# Mutating a minibinder against a spore-associated protein

Our target is a spore-associated protein from Nocardiopsaceae.

Target sequence: MVTAGLVLSANTAAYGDEAQAVQVCNSESSGETNYEWLESLTIPDGLGTVHLLWDDTTGTNCAMTFGSVSGRTYMDVGLQHTGGDNAVWDHGDFTQYAGPVYLEANFVCVDYTGAVGDRSAIDENRRCGGNPGLE

Starting binder: NNNLEMKEKILEKQKKVIKLLKDPENIQRMSAAELQTALRDLKEAIRDIEEYIPPDDKEAKEKLKFRNDIQFKVVARLKELQ

Every structure and every effect on binding that we discuss is computed, not measured.

## 1. F72K and A76Y

We begin with F72K and A76Y, which give a far poorer predicted binder than the parent, our starting design. The binder's F72, on helix 4, lies against target strand residues including G78, L79, W89 and I122, while its A76 only grazes I122 and E124. Lysine probably suits F72's largely nonpolar site badly, but the mutant cannot be placed reliably.

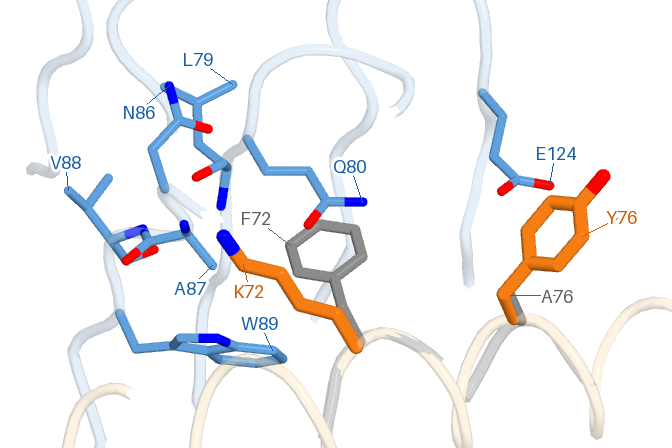
F72K and A76Y overlaid on the parent's pose near target W89 and E124, with old side chains gray, new ones orange and target residues blue. Only one of the repeated predictions is pictured each time, with dashes for its possible hydrogen bonds; the text counts only contacts that most of the models share.

## 2. Q36H and F72S

Q36H with F72S is also a far poorer predicted binder, with no dependable placement. In the parent, Q36 on helix 3 hydrogen-bonds to the backbone of target D118. Serine would leave most of F72's space empty.

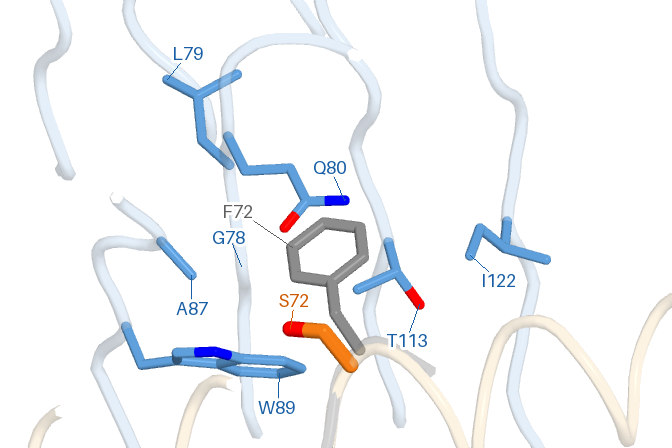
F72S overlaid on the parent's pose near target G78, W89 and I122.

## 3. Q36E, R47F and E50D

Together, Q36E, R47F and E50D make a much poorer predicted binder. E36 loses the bond to target D118, and F47 cannot make arginine's salt bridge to target D93. D50 still hydrogen-bonds to target H91, but the binder's K65 loses its bridge to target D85. Removing positive charge and adding negative plausibly suits this acidic surface badly.

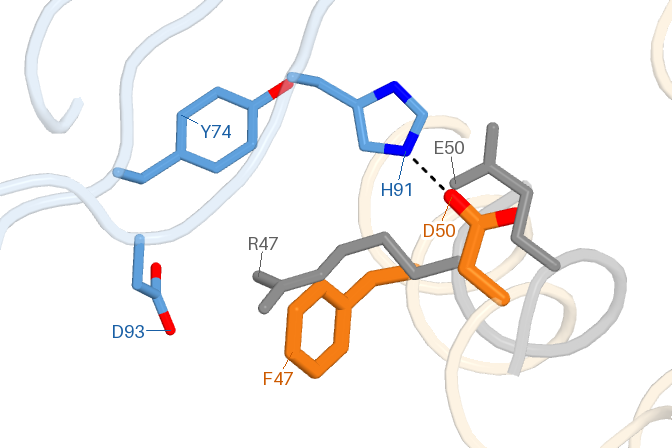
R47F and E50D beside target Y74, H91 and D93.

## 4. N68I and K79I

N68I and K79I, both on helix 4, yield a poorer predicted binder. I68 touches target A87 and W89 but lacks N68's backbone hydrogen bond with W89. I79 still meets target I122, yet gives up lysine's bond to that backbone and its salt bridge to target D123. Contacts with target D85 and D76 also fade, so polar losses may explain the drop.

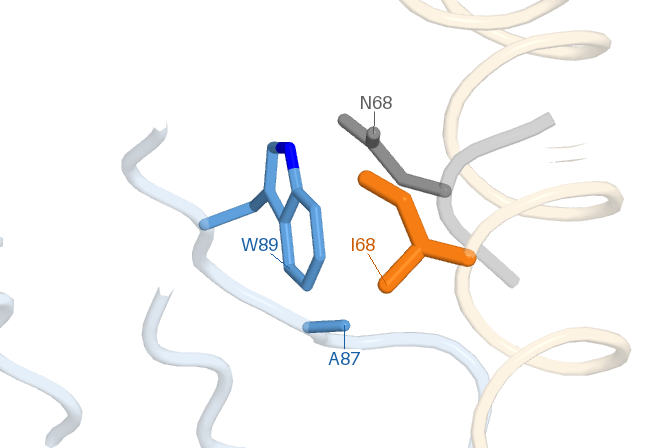
N68I beside target A87 and W89.

## 5. K43L, D69A and F72Q

From K43L, D69A and F72Q we get a far poorer predicted binder whose position is uncertain. Leucine cannot reproduce K43's salt bridge to target D76, and glutamine replaces F72's ring with a polar group. Alanine removes a negative charge near target D85, but any benefit is hidden.

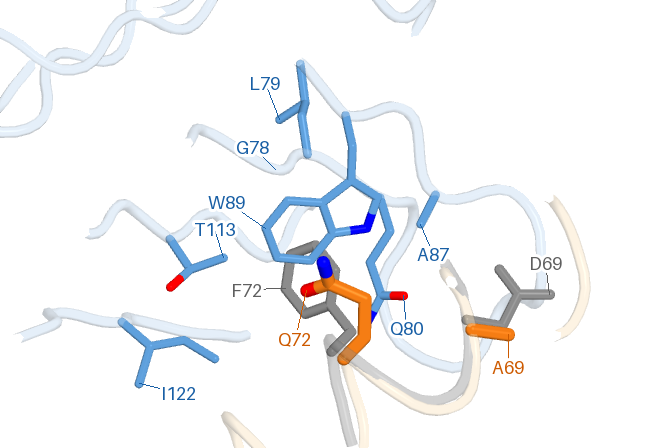
F72Q and D69A overlaid on the parent's pose near target Q80, A87 and W89.

## 6. N68Q and F72Y

N68Q plus F72Y is a much poorer predicted binder, and no trustworthy complex emerges. Both mutations look mild, and both border target W89. Perhaps F72's site has no room for a hydroxyl, though the longer glutamine could contribute.

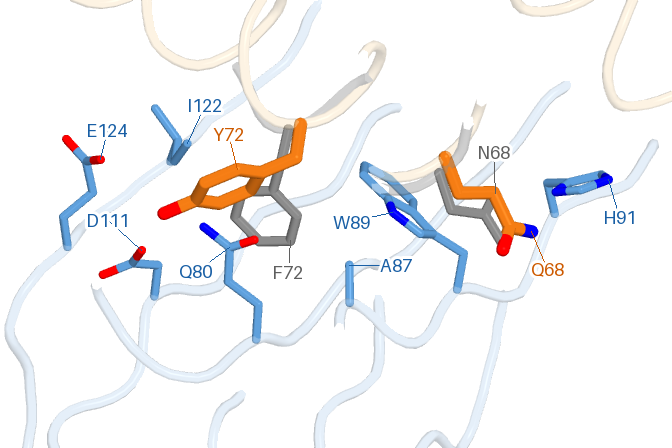
F72Y and N68Q overlaid on the parent's pose near target W89, D111 and I122.

## 7. D69L and F72L

With D69L and F72L, the mutant is a far poorer predicted binder, again without a reliable placement. Leucine keeps position 72 hydrophobic, but may not match a flat ring against target G78, where the lack of a side chain exposes the strand.

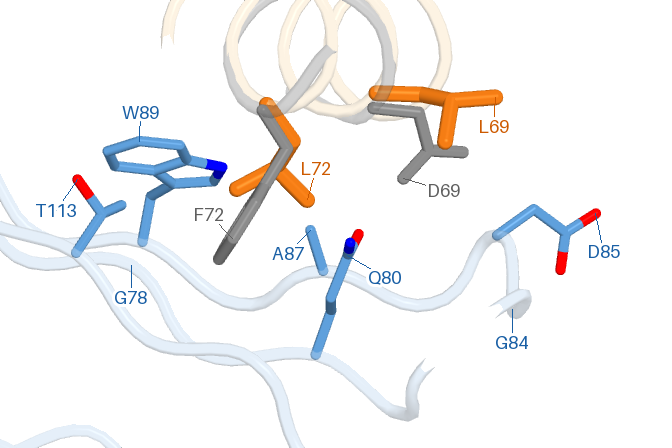
F72L and D69L overlaid on the parent's pose near target G78, D85 and W89.

## 8. N68F and F72H

A much poorer predicted binder comes from N68F and F72H. Histidine offers a smaller, more polar ring, while F68 adds bulk where asparagine met target W89. The model cannot settle on an arrangement, so either could be responsible.

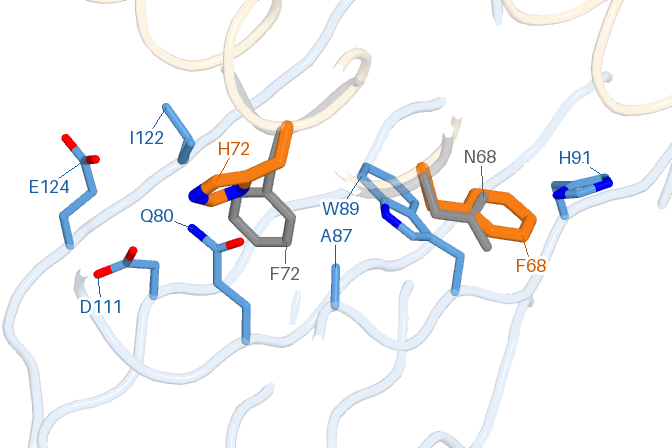
F72H and N68F overlaid on the parent's pose near target Q80, W89 and I122.

## 9. E50R and A76Y

E50R with A76Y makes a far poorer predicted binder. R50 keeps the hydrogen bond to target H91 and adds a salt bridge to target D90, while Y76 rests against target E124. However, the binder's Q36 loses target D118, and its R47 leaves H91 as its I46 and Q71 gain contact there. The larger side chains may shift the binder, but the contacts don't explain so large a drop.

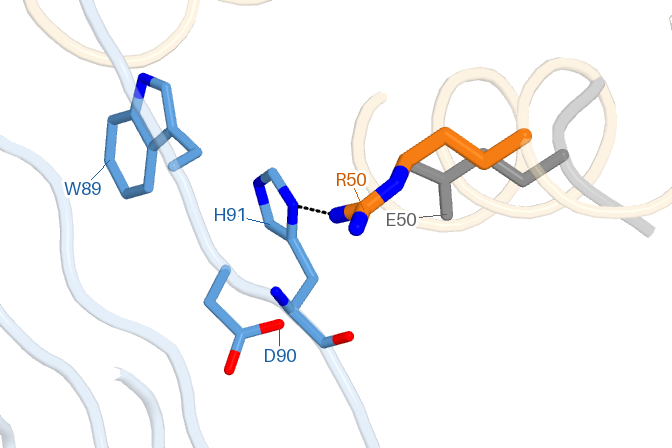
E50R beside target W89, D90 and H91.

## 10. Q71E and F72L

Q71E and F72L produce a far poorer predicted binder that cannot be positioned with confidence. The parent's Q71 hydrogen-bonds to target D76, which glutamate would probably repel, and F72's ring is missing again.

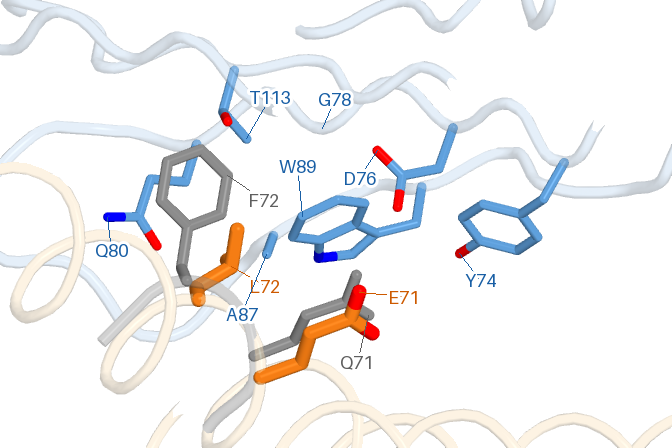
F72L and Q71E overlaid on the parent's pose near target D76, G78 and W89.

## 11. R47L, D69L and F72Y

Combining R47L, D69L and F72Y gives a much poorer predicted binder with an unresolved position. Leucine cannot form R47's bridge to target D93, so tyrosine is again only one suspect.

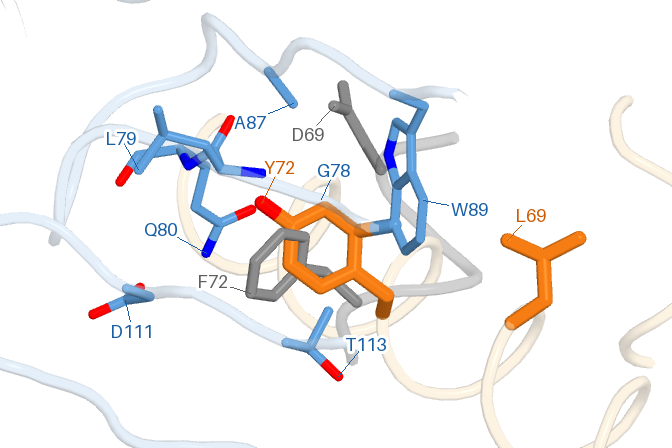
F72Y and D69L beside target G78, Q80 and W89.

## 12. E50Q and F72Y

E50Q with F72Y is likewise a far poorer predicted binder, lacking a credible placement. Glutamine could in principle keep E50's hydrogen bond to target H91, so suspicion falls on tyrosine. Every mutant that replaces F72 has fared this way, though none changes it alone.

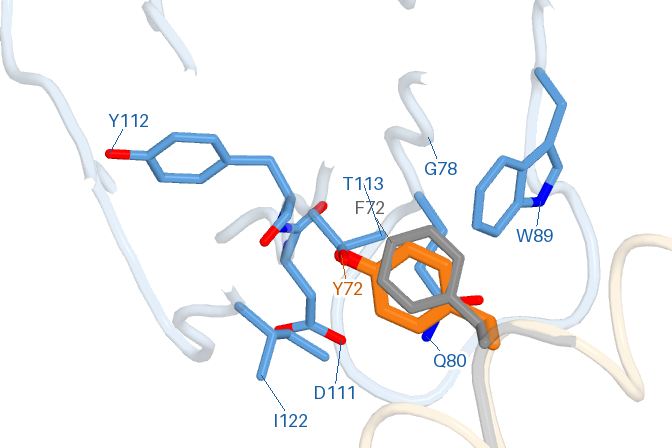
F72Y beside target G78, D111, T113 and I122.

## 13. K22E and D69Q

K22E and D69Q make a better predicted binder, and this mutant becomes the parent. Position 22, on helix 1, has no lasting contact with the target. D69 sat against target D85, like charge to like charge, whereas neutral Q69 hydrogen-bonds to that residue's backbone. The binder's R40 gains a salt bridge to target D118, although its Q71 loses the bond to target D76. Relieved repulsion is a likely explanation, but D69Q is not tested alone.

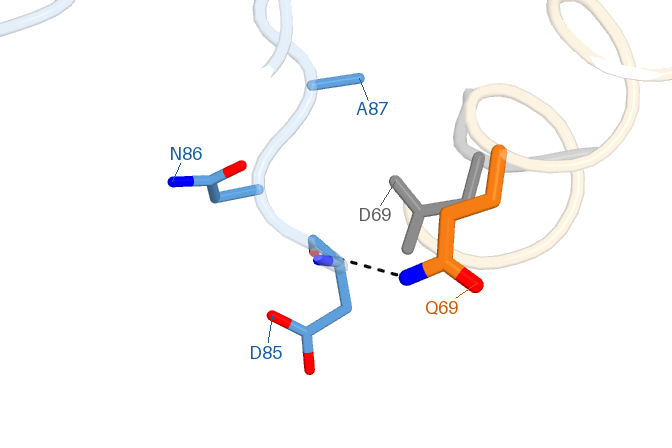
D69Q beside target D85, N86 and A87.

## 14. Q69T and Q71W

Against this new parent, Q69T with Q71W is a far poorer predicted binder. The shorter threonine hardly reaches target D85. W71 spreads across target D76, W89 and H91, but helix 3 loses its links to target D118 and D93. The bulky ring may be pushing that helix away.

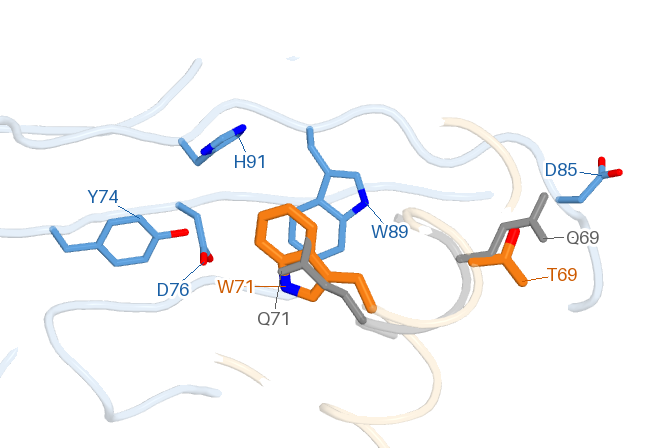
Q71W and Q69T beside target D76, D85, W89 and H91.

## 15. L11Y, I46V and N68I

L11Y, I46V and N68I give a better predicted binder, and we carry all three forward. Y11, on helix 1, makes no regular target contact, and V46, on helix 3, only brushes target W89 and H91. I68 lies against W89, a natural partner for a hydrophobic side chain. The binder's E50 and L64 gain contact with that ring as its Q71 and F72 lose it, and its Q69 bonds to the backbone of target G84. N68I also appeared in mutant 4, which suggests K79I was the problem there, though the other mutations differ too.

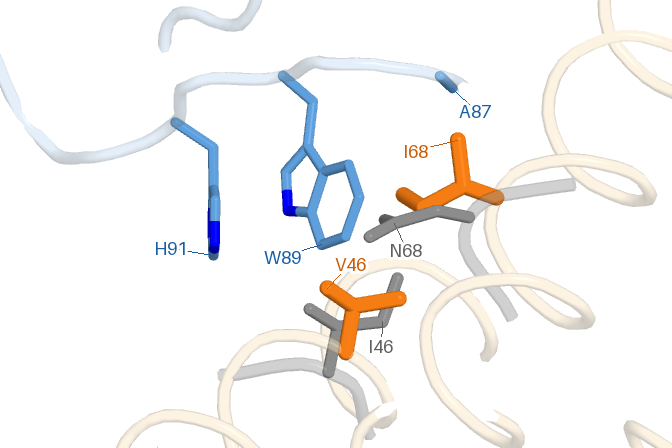
N68I and I46V beside target A87, W89 and H91.

## 16. E50K and Q71N

A better predicted binder results from E50K and Q71N, so this is our next parent. K50 gives up glutamate's hydrogen bonds to target W89 and H91 but still leans on H91. N71 meets W89, where Q71 only skimmed target D76. Elsewhere, the binder's K65, F72 and V75 gain target N86, A87 and A121, respectively, while L64 and Q69 lose their recent gains. Helix 4 may sit more snugly. Positive charge alone is a doubtful explanation, given mutant 9 with E50R.

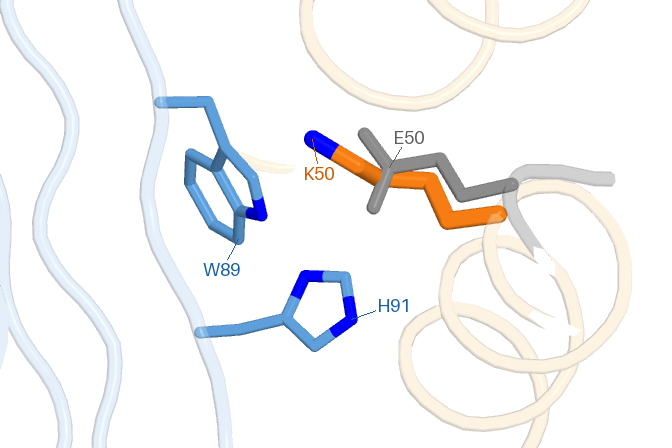
E50K beside target W89 and H91.

## 17. I68R, A76G and K79H

I68R, A76G and K79H make a far poorer predicted binder. R68 still touches target W89, but G76 nearly loses target I122, and glycine tends to loosen a helix. H79 stays against I122 without lysine's backbone bond or its bridge to target D123. The binder's R47 also slips from target Y74 and H91.

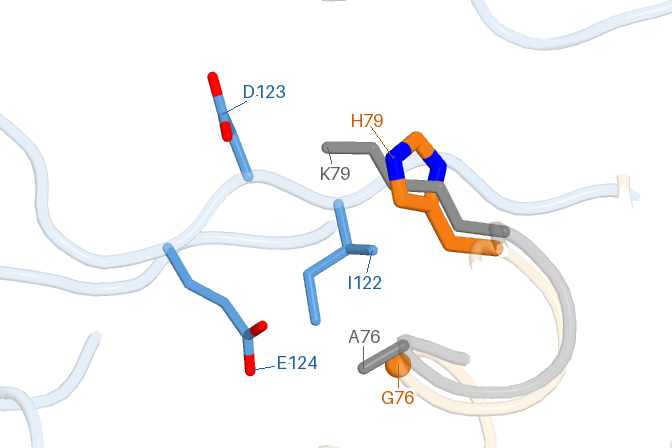
K79H and A76G beside target I122, D123 and E124.

## What this target wants

The best design is mutant 16, a far better predicted binder than the start, with a confidently modelled interface. It carries L11Y, K22E, I46V, E50K, N68I, D69Q and Q71N.

Final binder: NNNLEMKEKIYEKQKKVIKLLEDPENIQRMSAAELQTALRDLKEAVRDIKEYIPPDDKEAKEKLKFRIQINFKVVARLKELQ

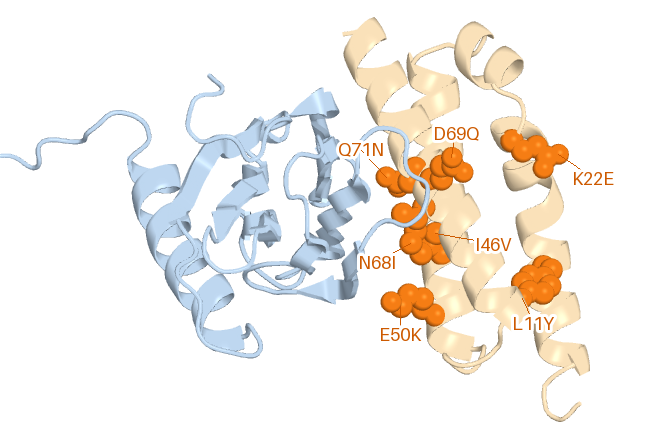
The final complex, with the target pale blue, the binder pale orange and side chains that differ from the start as orange spheres.

Our mutations always come in groups, so each preference is an inference. Above all, the predictions favor phenylalanine at binder position 72, against the target's strands around G78. Nearby, they favor the binder's hydrophobic I68 and compact N71 against target W89, its V75 and A76 against target I122, and its neutral Q69 beside target D85.

Around that core, they favor long, positive side chains reaching the target's aspartates: R40 to D118, K43 to D76, R47 to D93 and K79 to D123. The binder's K50 rests against target H91.

The predictions argue against replacing F72, even with tyrosine or leucine, and against giving up those salt bridges, putting negative charge beside target aspartates, or crowding binder positions 71 and 76 with large rings.